The target is the crossover junction endodeoxyribonuclease RusA, and the binder is a nanobody; residues in both are numbered sequentially along the chains shown.

Target sequence: MTERIEFVLPYPPTVNTYWRRRGSTYFVSKAGERYRRDVALIVRQQRLKLNLSGRLAIKIIAEPPDKRRRDLDNILKAPLDALTHAGLLIDDEQFDEINIVRGQRVPGGRLGVKIYKIESE

Starting nanobody: EVQLVESGGGLVQAGGSLGLSCSASGLLSSIYYSGWYRQAPGKQREFVARIFSDGSTDYADTVKGRFTISRDNAKNTVYLQMNSLKPEDTAVYYCSSLDWDFDDYWGQGTLVTVSS

Folding the sequences together gives this model.
Amino acid sequence: MTERIEFVLPYPPTVNTYWRRRGSTYFVSKAGERYRRDVALIVRQQRLKLNLSGRLAIKIIAEPPDKRRRDLDNILKAPLDALTHAGLLIDDEQFDEINIVRGQRVPGGRLGVKIYKIESE
Amino acid sequence: EVQLVESGGGLVQAGGSLGLSCSASGLLSSIYYSGWYRQAPGKQREFVARIFSDGSTDYADTVKGRFTISRDNAKNTVYLQMNSLKPEDTAVYYCSSLDWDFDDYWGQGTLVTVSS
């Protein structure tokens, strides 16, 4: 039974870089579109277009590309949006548990991602 | 208890090759990455190479093109192939793994000596 999905994503743009604002509406920026595309390729290559249903948990190990201080919550939205857009899950509202920690710096940056179903329900 | 056991260390001439392996025993959680670090006498421990659960790899600049990390999931074993060895590669090499609960595991180390 495949209960867990583990993979690596590129380090995401921040929330302020991922979305752009025009008047009172938001749209995905050029950087956001590229991130979506990169994530979609990974999801397809690893055969992860699963449209997971039900309640989910996600663990993220964020490995930043440099020494700049970055708020963990500012990097969270882009990967959730991109994974939803790529078809791994239906809606990022499905996550009942989110655990994100800062790991070590690595060249280019990296996100370790683990997603699993919450089976106590 | 989880134990990581390195093997394959020894004495080798400069320009030569050596293969290291790291076997895990005991109950091991789902692993995010496994890798190799090294520590030369009087120096700080430094990153060498690691392999992630999805098969992607990462190398220190000082070893790129000379060292190759690989994994055999059936044997729960990680390998480091070291080619074109230099005296500067002399160190104790440690196997390490990080699991998804953020616990790390370390081996006791294996000595690699590269003579000129």

Every structure, contact and outcome below comes from computation, with a model scoring how well each interface should bind, and none of it has been measured.

What happens if two polar CDR2 residues both become hydrophobic? The first mutant carries R50F and D54L. In the starting design, Arg50 forms a salt bridge with the target's Glu63, though it also sits near the like-charged Arg110. Asp54 hydrogen-bonds to the backbone of the target's Val8 and packs against that residue. The pair is predicted to diminish binding, so the starting design remains the working design. The model finds no reliable placement for either new side chain. A likely reason is that neither can replace the lost charge, but the two changes cannot be separated here.

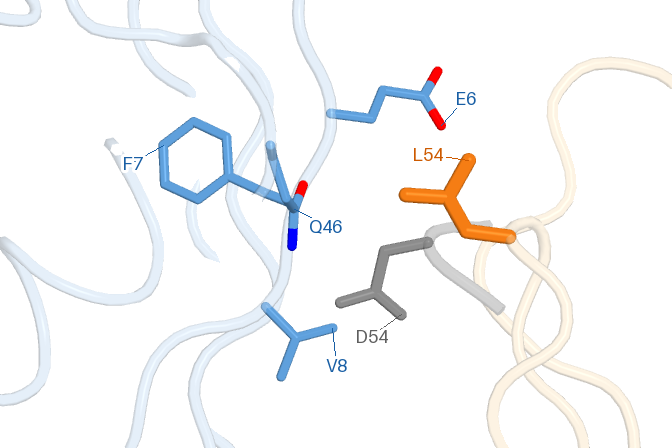
Close-up of D54L, with the old side chain in gray, the new one in orange and the target's Glu6, Phe7, Val8 and Gln46 in blue. Each close-up shows one of several predicted models, with close polar atoms joined by dashes; the text goes by what most predictions agree on, which may be fewer bonds.

Suppose position 50 stays polar and gives up only its charge. Is that enough? This mutant has the single change R50Q, which again removes the partner of the target's Glu63. It is inferior by the score, and Arg50 stays. Gln50 has no dependable modelled position, so its contacts cannot be read. The result fits the idea that Glu63 favors a positive charge, which glutamine lacks.

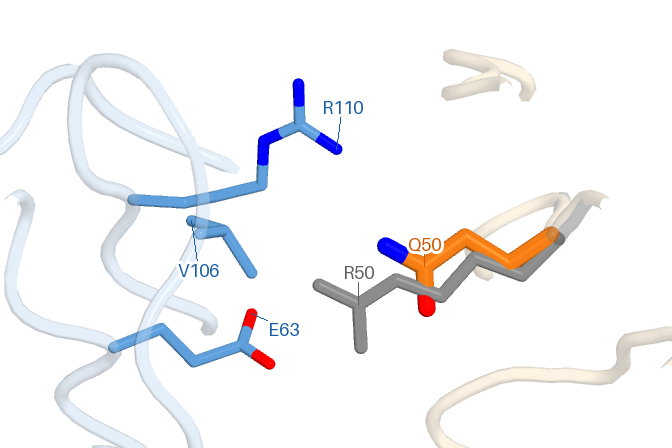
Close-up of R50Q, laid onto the earlier design's pose, near the target's Glu63, Val106 and Arg110.

Now consider a large aromatic side chain in CDR2. Does its size matter? Phe52 packs against the target's Val8 and Arg110, and the change is F52I, which is smaller but still hydrophobic. The mutant is computed to be favorable, and it becomes the working design. Yet Ile52 keeps only the packing on Arg110, and Asp54 loses its hydrogen bond to the backbone of Val8. The listed contacts shrink while the score improves, so they do not explain the gain.

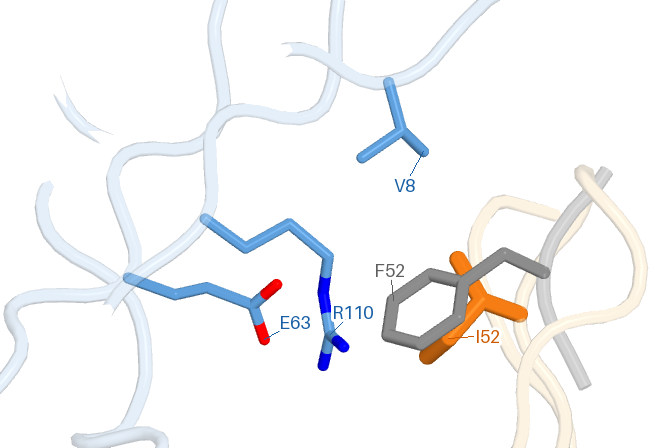
Close-up of F52I beside the target's Val8, Glu63 and Arg110.

Can CDR1 profit from extra positive charge? The next mutant combines S30K and Y33R. Ser30 hydrogen-bonds to the target's Glu6, while Tyr33 only grazes Gln104. The score hardly moves, and the working design is kept. Arg33 does form a salt bridge with Glu63 and packs on Gln104, but Arg50 loses its own salt bridge with Glu63. Lys30 makes only slight contact with Glu6, and Trp100 loses a hydrogen bond to that same residue. One plausible reading is that the new charge replaces an existing interaction instead of adding one.

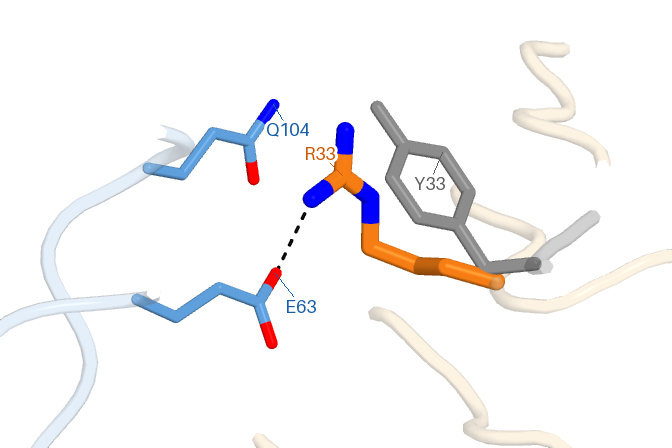
Close-up of Y33R with the target's Glu63 and Gln104.

What about the largest side chain in CDR3? Trp100 lies across the target's Glu6, Ile61, Gly112, Val113 and Lys114, and hydrogen-bonds to Glu6. The change is W100F, aromatic but smaller and without the polar ring nitrogen. By the score this mutant is far superior, and it becomes the working design. Phe100 still packs on Glu6, Gly112, Val113 and Lys114, though no longer on Ile61. Nearby, Asp101 gains a salt bridge with Lys114, and Phe102 gains packing on Ile60. Perhaps the smaller ring leaves room for its neighbors to engage better.

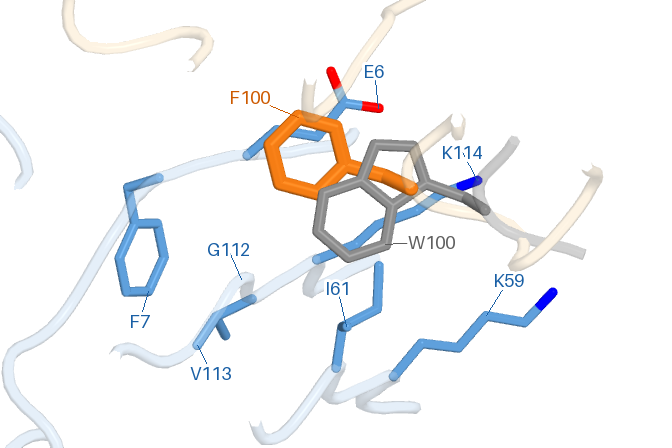
Close-up of W100F against the target's Glu6, Phe7, Lys59, Ile61, Gly112, Val113 and Lys114.

Does a change matter where the binder does not reach the target? Asp104, late in CDR3, has no lasting contact, and D104E lengthens it while keeping its negative charge. The calculation favors neither version, so the working design does not change. Glu104 finds no steady partner either, which fits the flat result.

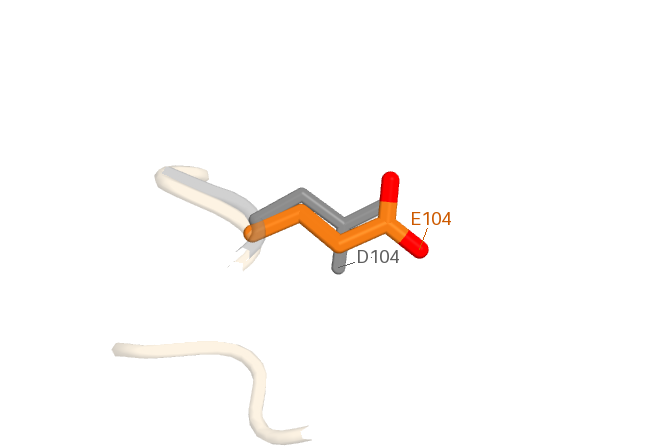
Close-up of D104E, with no target residue close enough to be drawn.

How much rests on the aromatic ring at position 102? This mutant joins F102S to D99E. Phe102 packs against the target's Lys59, Ile60, Ile61, Asn99 and Val101, whereas Asp99 merely brushes Ile61. The pair is strongly disfavored by the calculation, and the working design stands. Ser102 holds no steady contact, Glu99 touches Ile61 as lightly as Asp99 did, and Asp101 loses its packing on Lys114. Losing a hydrophobic surface is the likelier cause, although D99E was not tested apart.

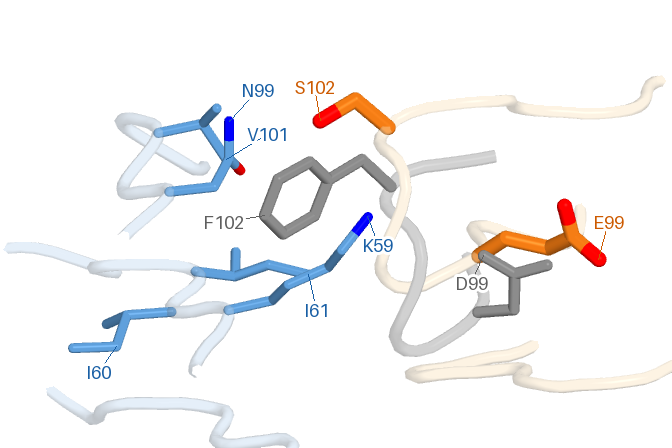
Close-up of F102S and D99E near the target's Lys59, Ile60, Ile61, Asn99 and Val101.

If Asp54 packs on Val8, would a hydrophobic ring there do better? The mutant carries D54F together with S30T, a small change at the residue that hydrogen-bonds to Glu6. It scores far below the working design, which is retained. On paper the contacts grow: Phe54 packs on both Phe7 and Val8, and Thr30 keeps the hydrogen bond to Glu6 while adding packing. The contacts therefore do not explain the drop, and neither change can be blamed alone.

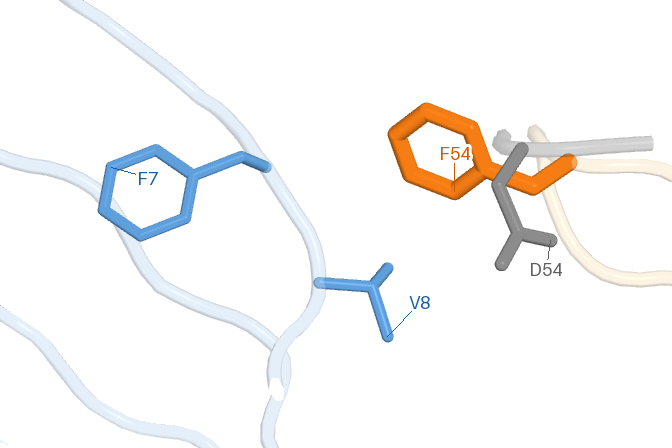
Close-up of D54F with the target's Phe7 and Val8.

Could a short acid stand in for a tyrosine in CDR1? Tyr32 packs on the target's Ile61, Glu63 and Gly112 and hydrogen-bonds to Glu63 and Arg110. This mutant has Y32D, plus D54E at the residue that packs on Val8. The two together are computed to be highly unfavorable, and the working design is unchanged. Neither new side chain can be placed with confidence. A second negative charge near Glu63 would be expected to repel it, but D54E may contribute too.

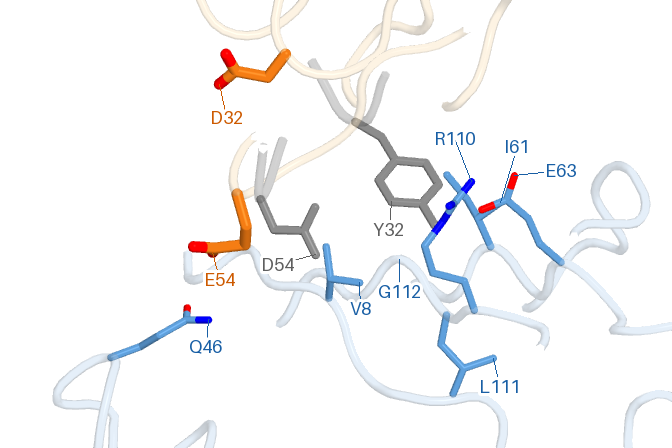
Close-up of Y32D and D54E, laid onto the earlier design's pose, near the target's Val8, Gln46, Ile61, Glu63, Arg110, Leu111 and Gly112.

Can residues that hardly meet the target still shift the prediction? Ser34 has no steady contact and Asp99 only skims Ile61; the changes are S34V and D99T. Together they are predicted to boost binding, and the mutant becomes the working design. Val34 still has no steady contact and Thr99 still only skims Ile61, while Arg50 newly packs on the target's Gln104. That one gain is a thin explanation, and the pair cannot be divided.

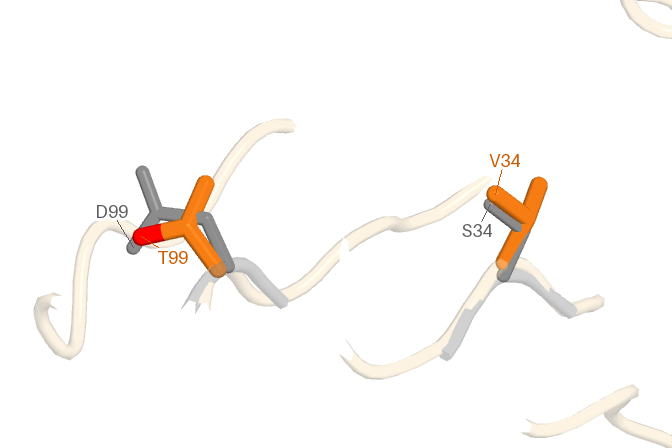
Close-up of D99T and S34V, with no target residue close enough to be drawn.

Back at position 100, must the side chain be hydrophobic, or would an acid be drawn to nearby Lys114? Phe100 packs on Glu6, Gly112, Val113 and Lys114, and the change is F100D. This mutant is far inferior by the score, and Phe100 stays. The model gives Asp100 no trustworthy position. Exchanging a ring for a charge beside Glu6 and Val113 probably costs more than any attraction to lysine returns.

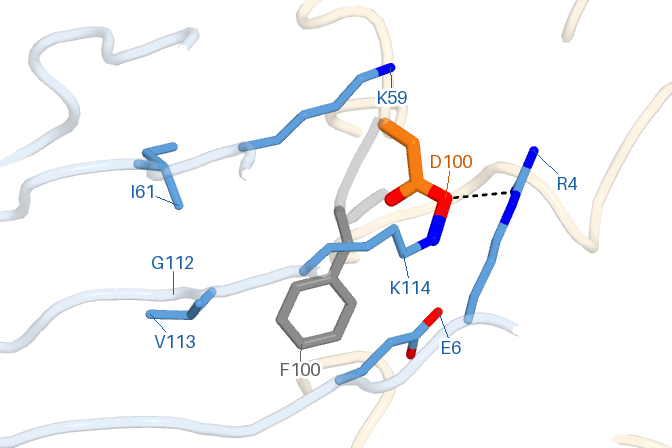
Close-up of F100D around the target's Arg4, Glu6, Lys59, Ile61, Gly112, Val113 and Lys114.

What if CDR3 holds its acid one carbon farther out and gains another beside it? The changes are D101E and F102D. Asp101 forms salt bridges with the target's Lys59 and Lys114, and Phe102 covers Lys59, Ile60, Ile61, Asn99 and Val101. The double mutant is heavily disfavored by the calculation, so the working design holds. Glu101 keeps both salt bridges, but Asp102 barely meets Val101, and Leu98 loses its packing on Ile61. The lost hydrophobic contact is a reasonable suspect, though the pair alone cannot settle it.

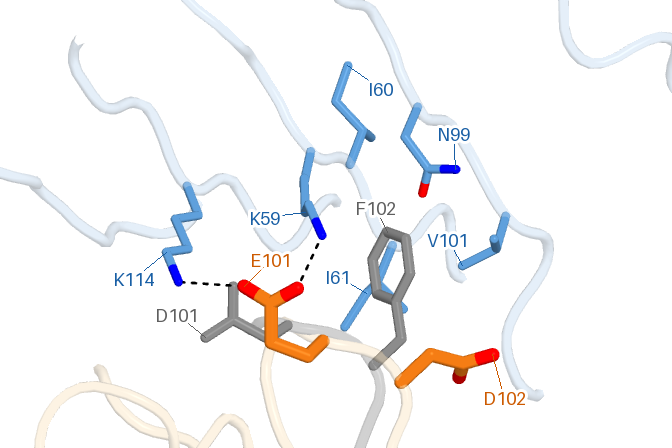
Close-up of D101E and F102D with the target's Lys59, Ile60, Ile61, Asn99, Val101 and Lys114.

Would a smaller aromatic ring serve at position 32? Y32H is joined by D58E. Tyr32 packs on Ile61, Glu63, Arg110 and Gly112 and hydrogen-bonds to Glu63, while Asp58 forms a salt bridge with Arg110. The mutant scores far below the working design, which remains in place. Neither replacement has a settled pose. Histidine offers less packing surface than tyrosine, a possible cause, but the share owed to D58E is unknown.

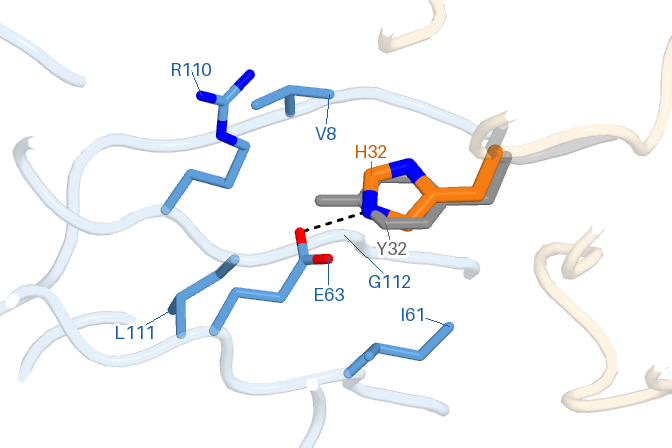
Close-up of Y32H near the target's Val8, Ile61, Glu63, Arg110, Leu111 and Gly112.

Can a short polar side chain at position 50 do the work of arginine? Arg50 bridges to Glu63 and packs on Gln104, and R50N is made along with D54E. Binding is predicted to be greatly diminished, and the working design carries on. Asn50 scarcely reaches Arg110, while Glu54 still packs on Val8. Around them, Tyr32 gains a hydrogen bond to Arg110 and Ile52 regains packing on Val8, but Asp58 gives up its salt bridge with Arg110. The loss of charge opposite Glu63 probably weighs heavily, with D54E's part uncertain.

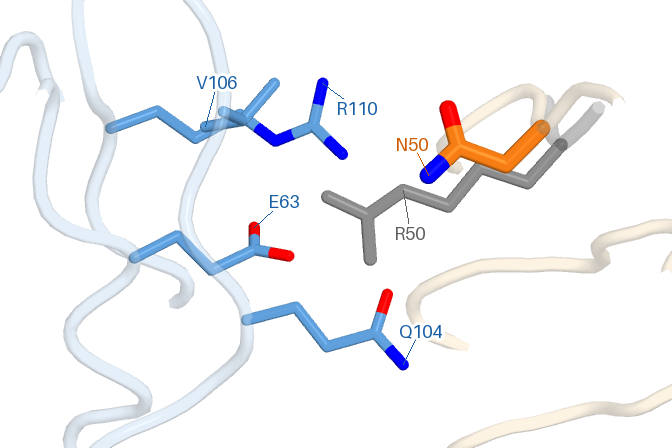
Close-up of R50N beside the target's Glu63, Gln104, Val106 and Arg110.

What does F102D do alone? Phe102 still spans Lys59, Ile60, Ile61, Asn99 and Val101. The single change is unfavorable by the calculation, and Phe102 is kept. Asp102 touches only Ile61 and Val101, and lightly. Tyr32 gains packing on Val8 and Phe100 on Phe7, yet Arg50 loses Gln104. A small charged group is simply a poor match for a largely hydrophobic patch.

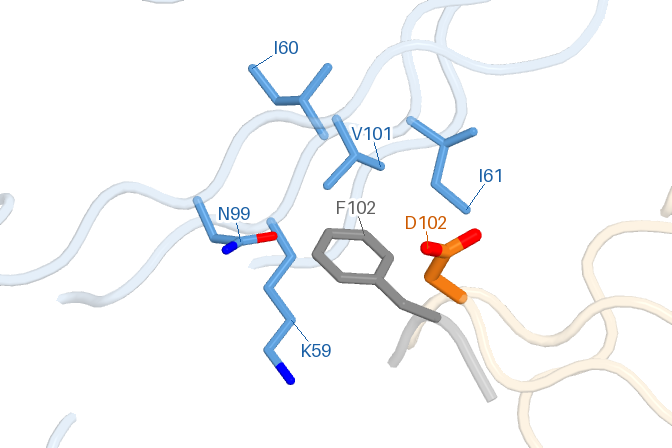
Close-up of F102D with the target's Lys59, Ile60, Ile61, Asn99 and Val101.

Is the acid at position 58 replaceable by a ring that can still hydrogen-bond? Asp58 holds a salt bridge with Arg110, and the change is D58Y. The mutant is far inferior by the score and is not carried forward. Tyr58 packs on Val106 and Pro107 and hydrogen-bonds to Arg110, but Ser30 loses its hydrogen bond to Glu6. Added packing evidently does not compensate, perhaps because Arg110 is left without its opposite charge.

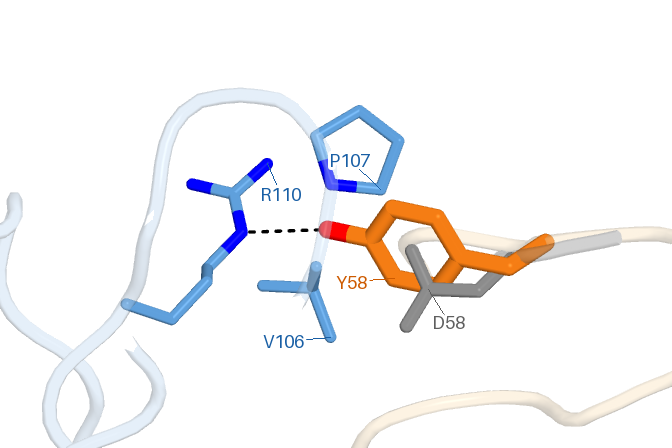
Close-up of D58Y near the target's Val106, Pro107 and Arg110.

Now that its surroundings have changed, would tryptophan suit position 100 again? F100W replaces a ring that packs on Glu6, Gly112, Val113 and Lys114. It is computed to be strongly unfavorable, and Phe100 stays. Trp100 packs more widely, adding Lys59 and Ile61, but Asp101 loses its contacts with Lys114 and Ser30 its hydrogen bond to Glu6. The bulkier ring may crowd out these polar partners.

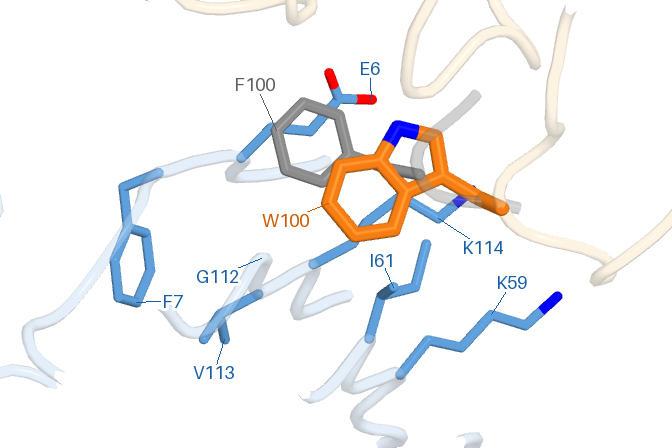
Close-up of F100W against the target's Glu6, Phe7, Lys59, Ile61, Gly112, Val113 and Lys114.

And D101E alone: does the length of the acid matter when its charge is the same? Asp101 bridges to Lys59 and Lys114 and packs on Lys114. The mutant scores below the working design, which keeps its aspartate. Glu101 retains both salt bridges and even adds packing on Lys59, so the contacts do not account for the loss. The longer, more flexible chain may carry a cost they do not show.

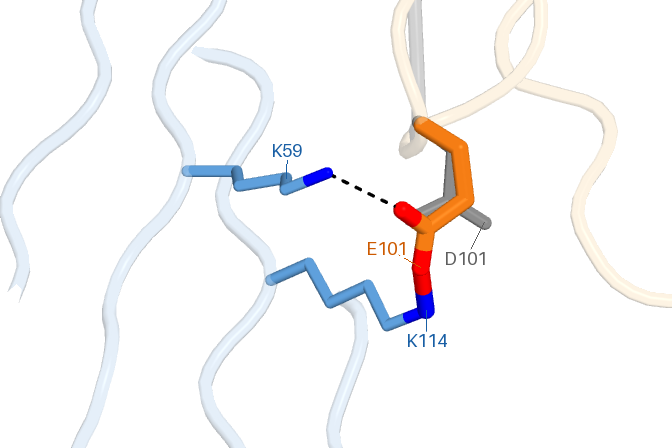
Close-up of D101E with the target's Lys59 and Lys114.

The best design therefore carries F52I, W100F, S34V and D99T, and is predicted to bind far better than the starting nanobody.

Final nanobody: EVQLVESGGGLVQAGGSLGLSCSASGLLSSIYYVGWYRQAPGKQREFVARIISDGSTDYADTVKGRFTISRDNAKNTVYLQMNSLKPEDTAVYYCSSLTFDFDDYWGQGTLVTVSS

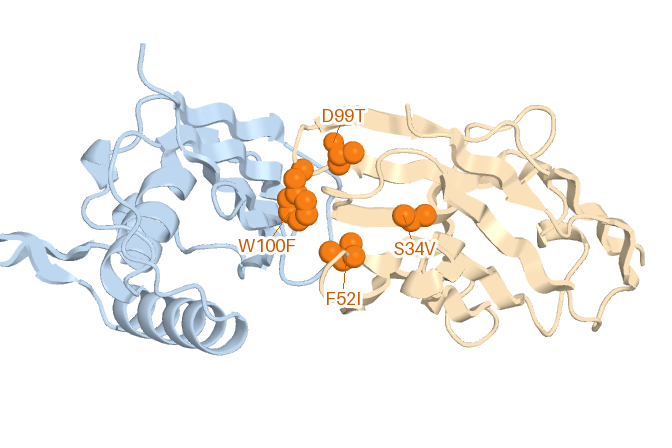
The whole final complex, with the target in pale blue, the nanobody in pale orange and the side chains that differ from the start as orange spheres.

So what does this target want from a binder? The predictions favor hydrophobic rings in CDR3 set among well-placed charges. Position 100 wants phenylalanine: tryptophan is disfavored in both comparisons, and aspartate fails badly. Position 102 wants its phenylalanine over the patch around Ile60, Ile61 and Val101, not a small polar or acidic group. Between them, position 101 favors aspartate facing Lys59 and Lys114, with glutamate a poorer substitute.

In CDR2, the predictions favor arginine at 50 opposite Glu63, aspartate at 58 opposite Arg110, and isoleucine over phenylalanine at 52. Tyr32 and Asp54 look worth keeping, but their replacements were tried only in combination, so that advice is weaker. The benefit of Val34 and Thr99 likewise belongs to the pair. What to avoid is removing a charge that already has a partner, putting an acid where a ring packs, or assuming that more contact means a better score: Trp100, Tyr58 and Glu101 all gain packing and are still predicted to be worse.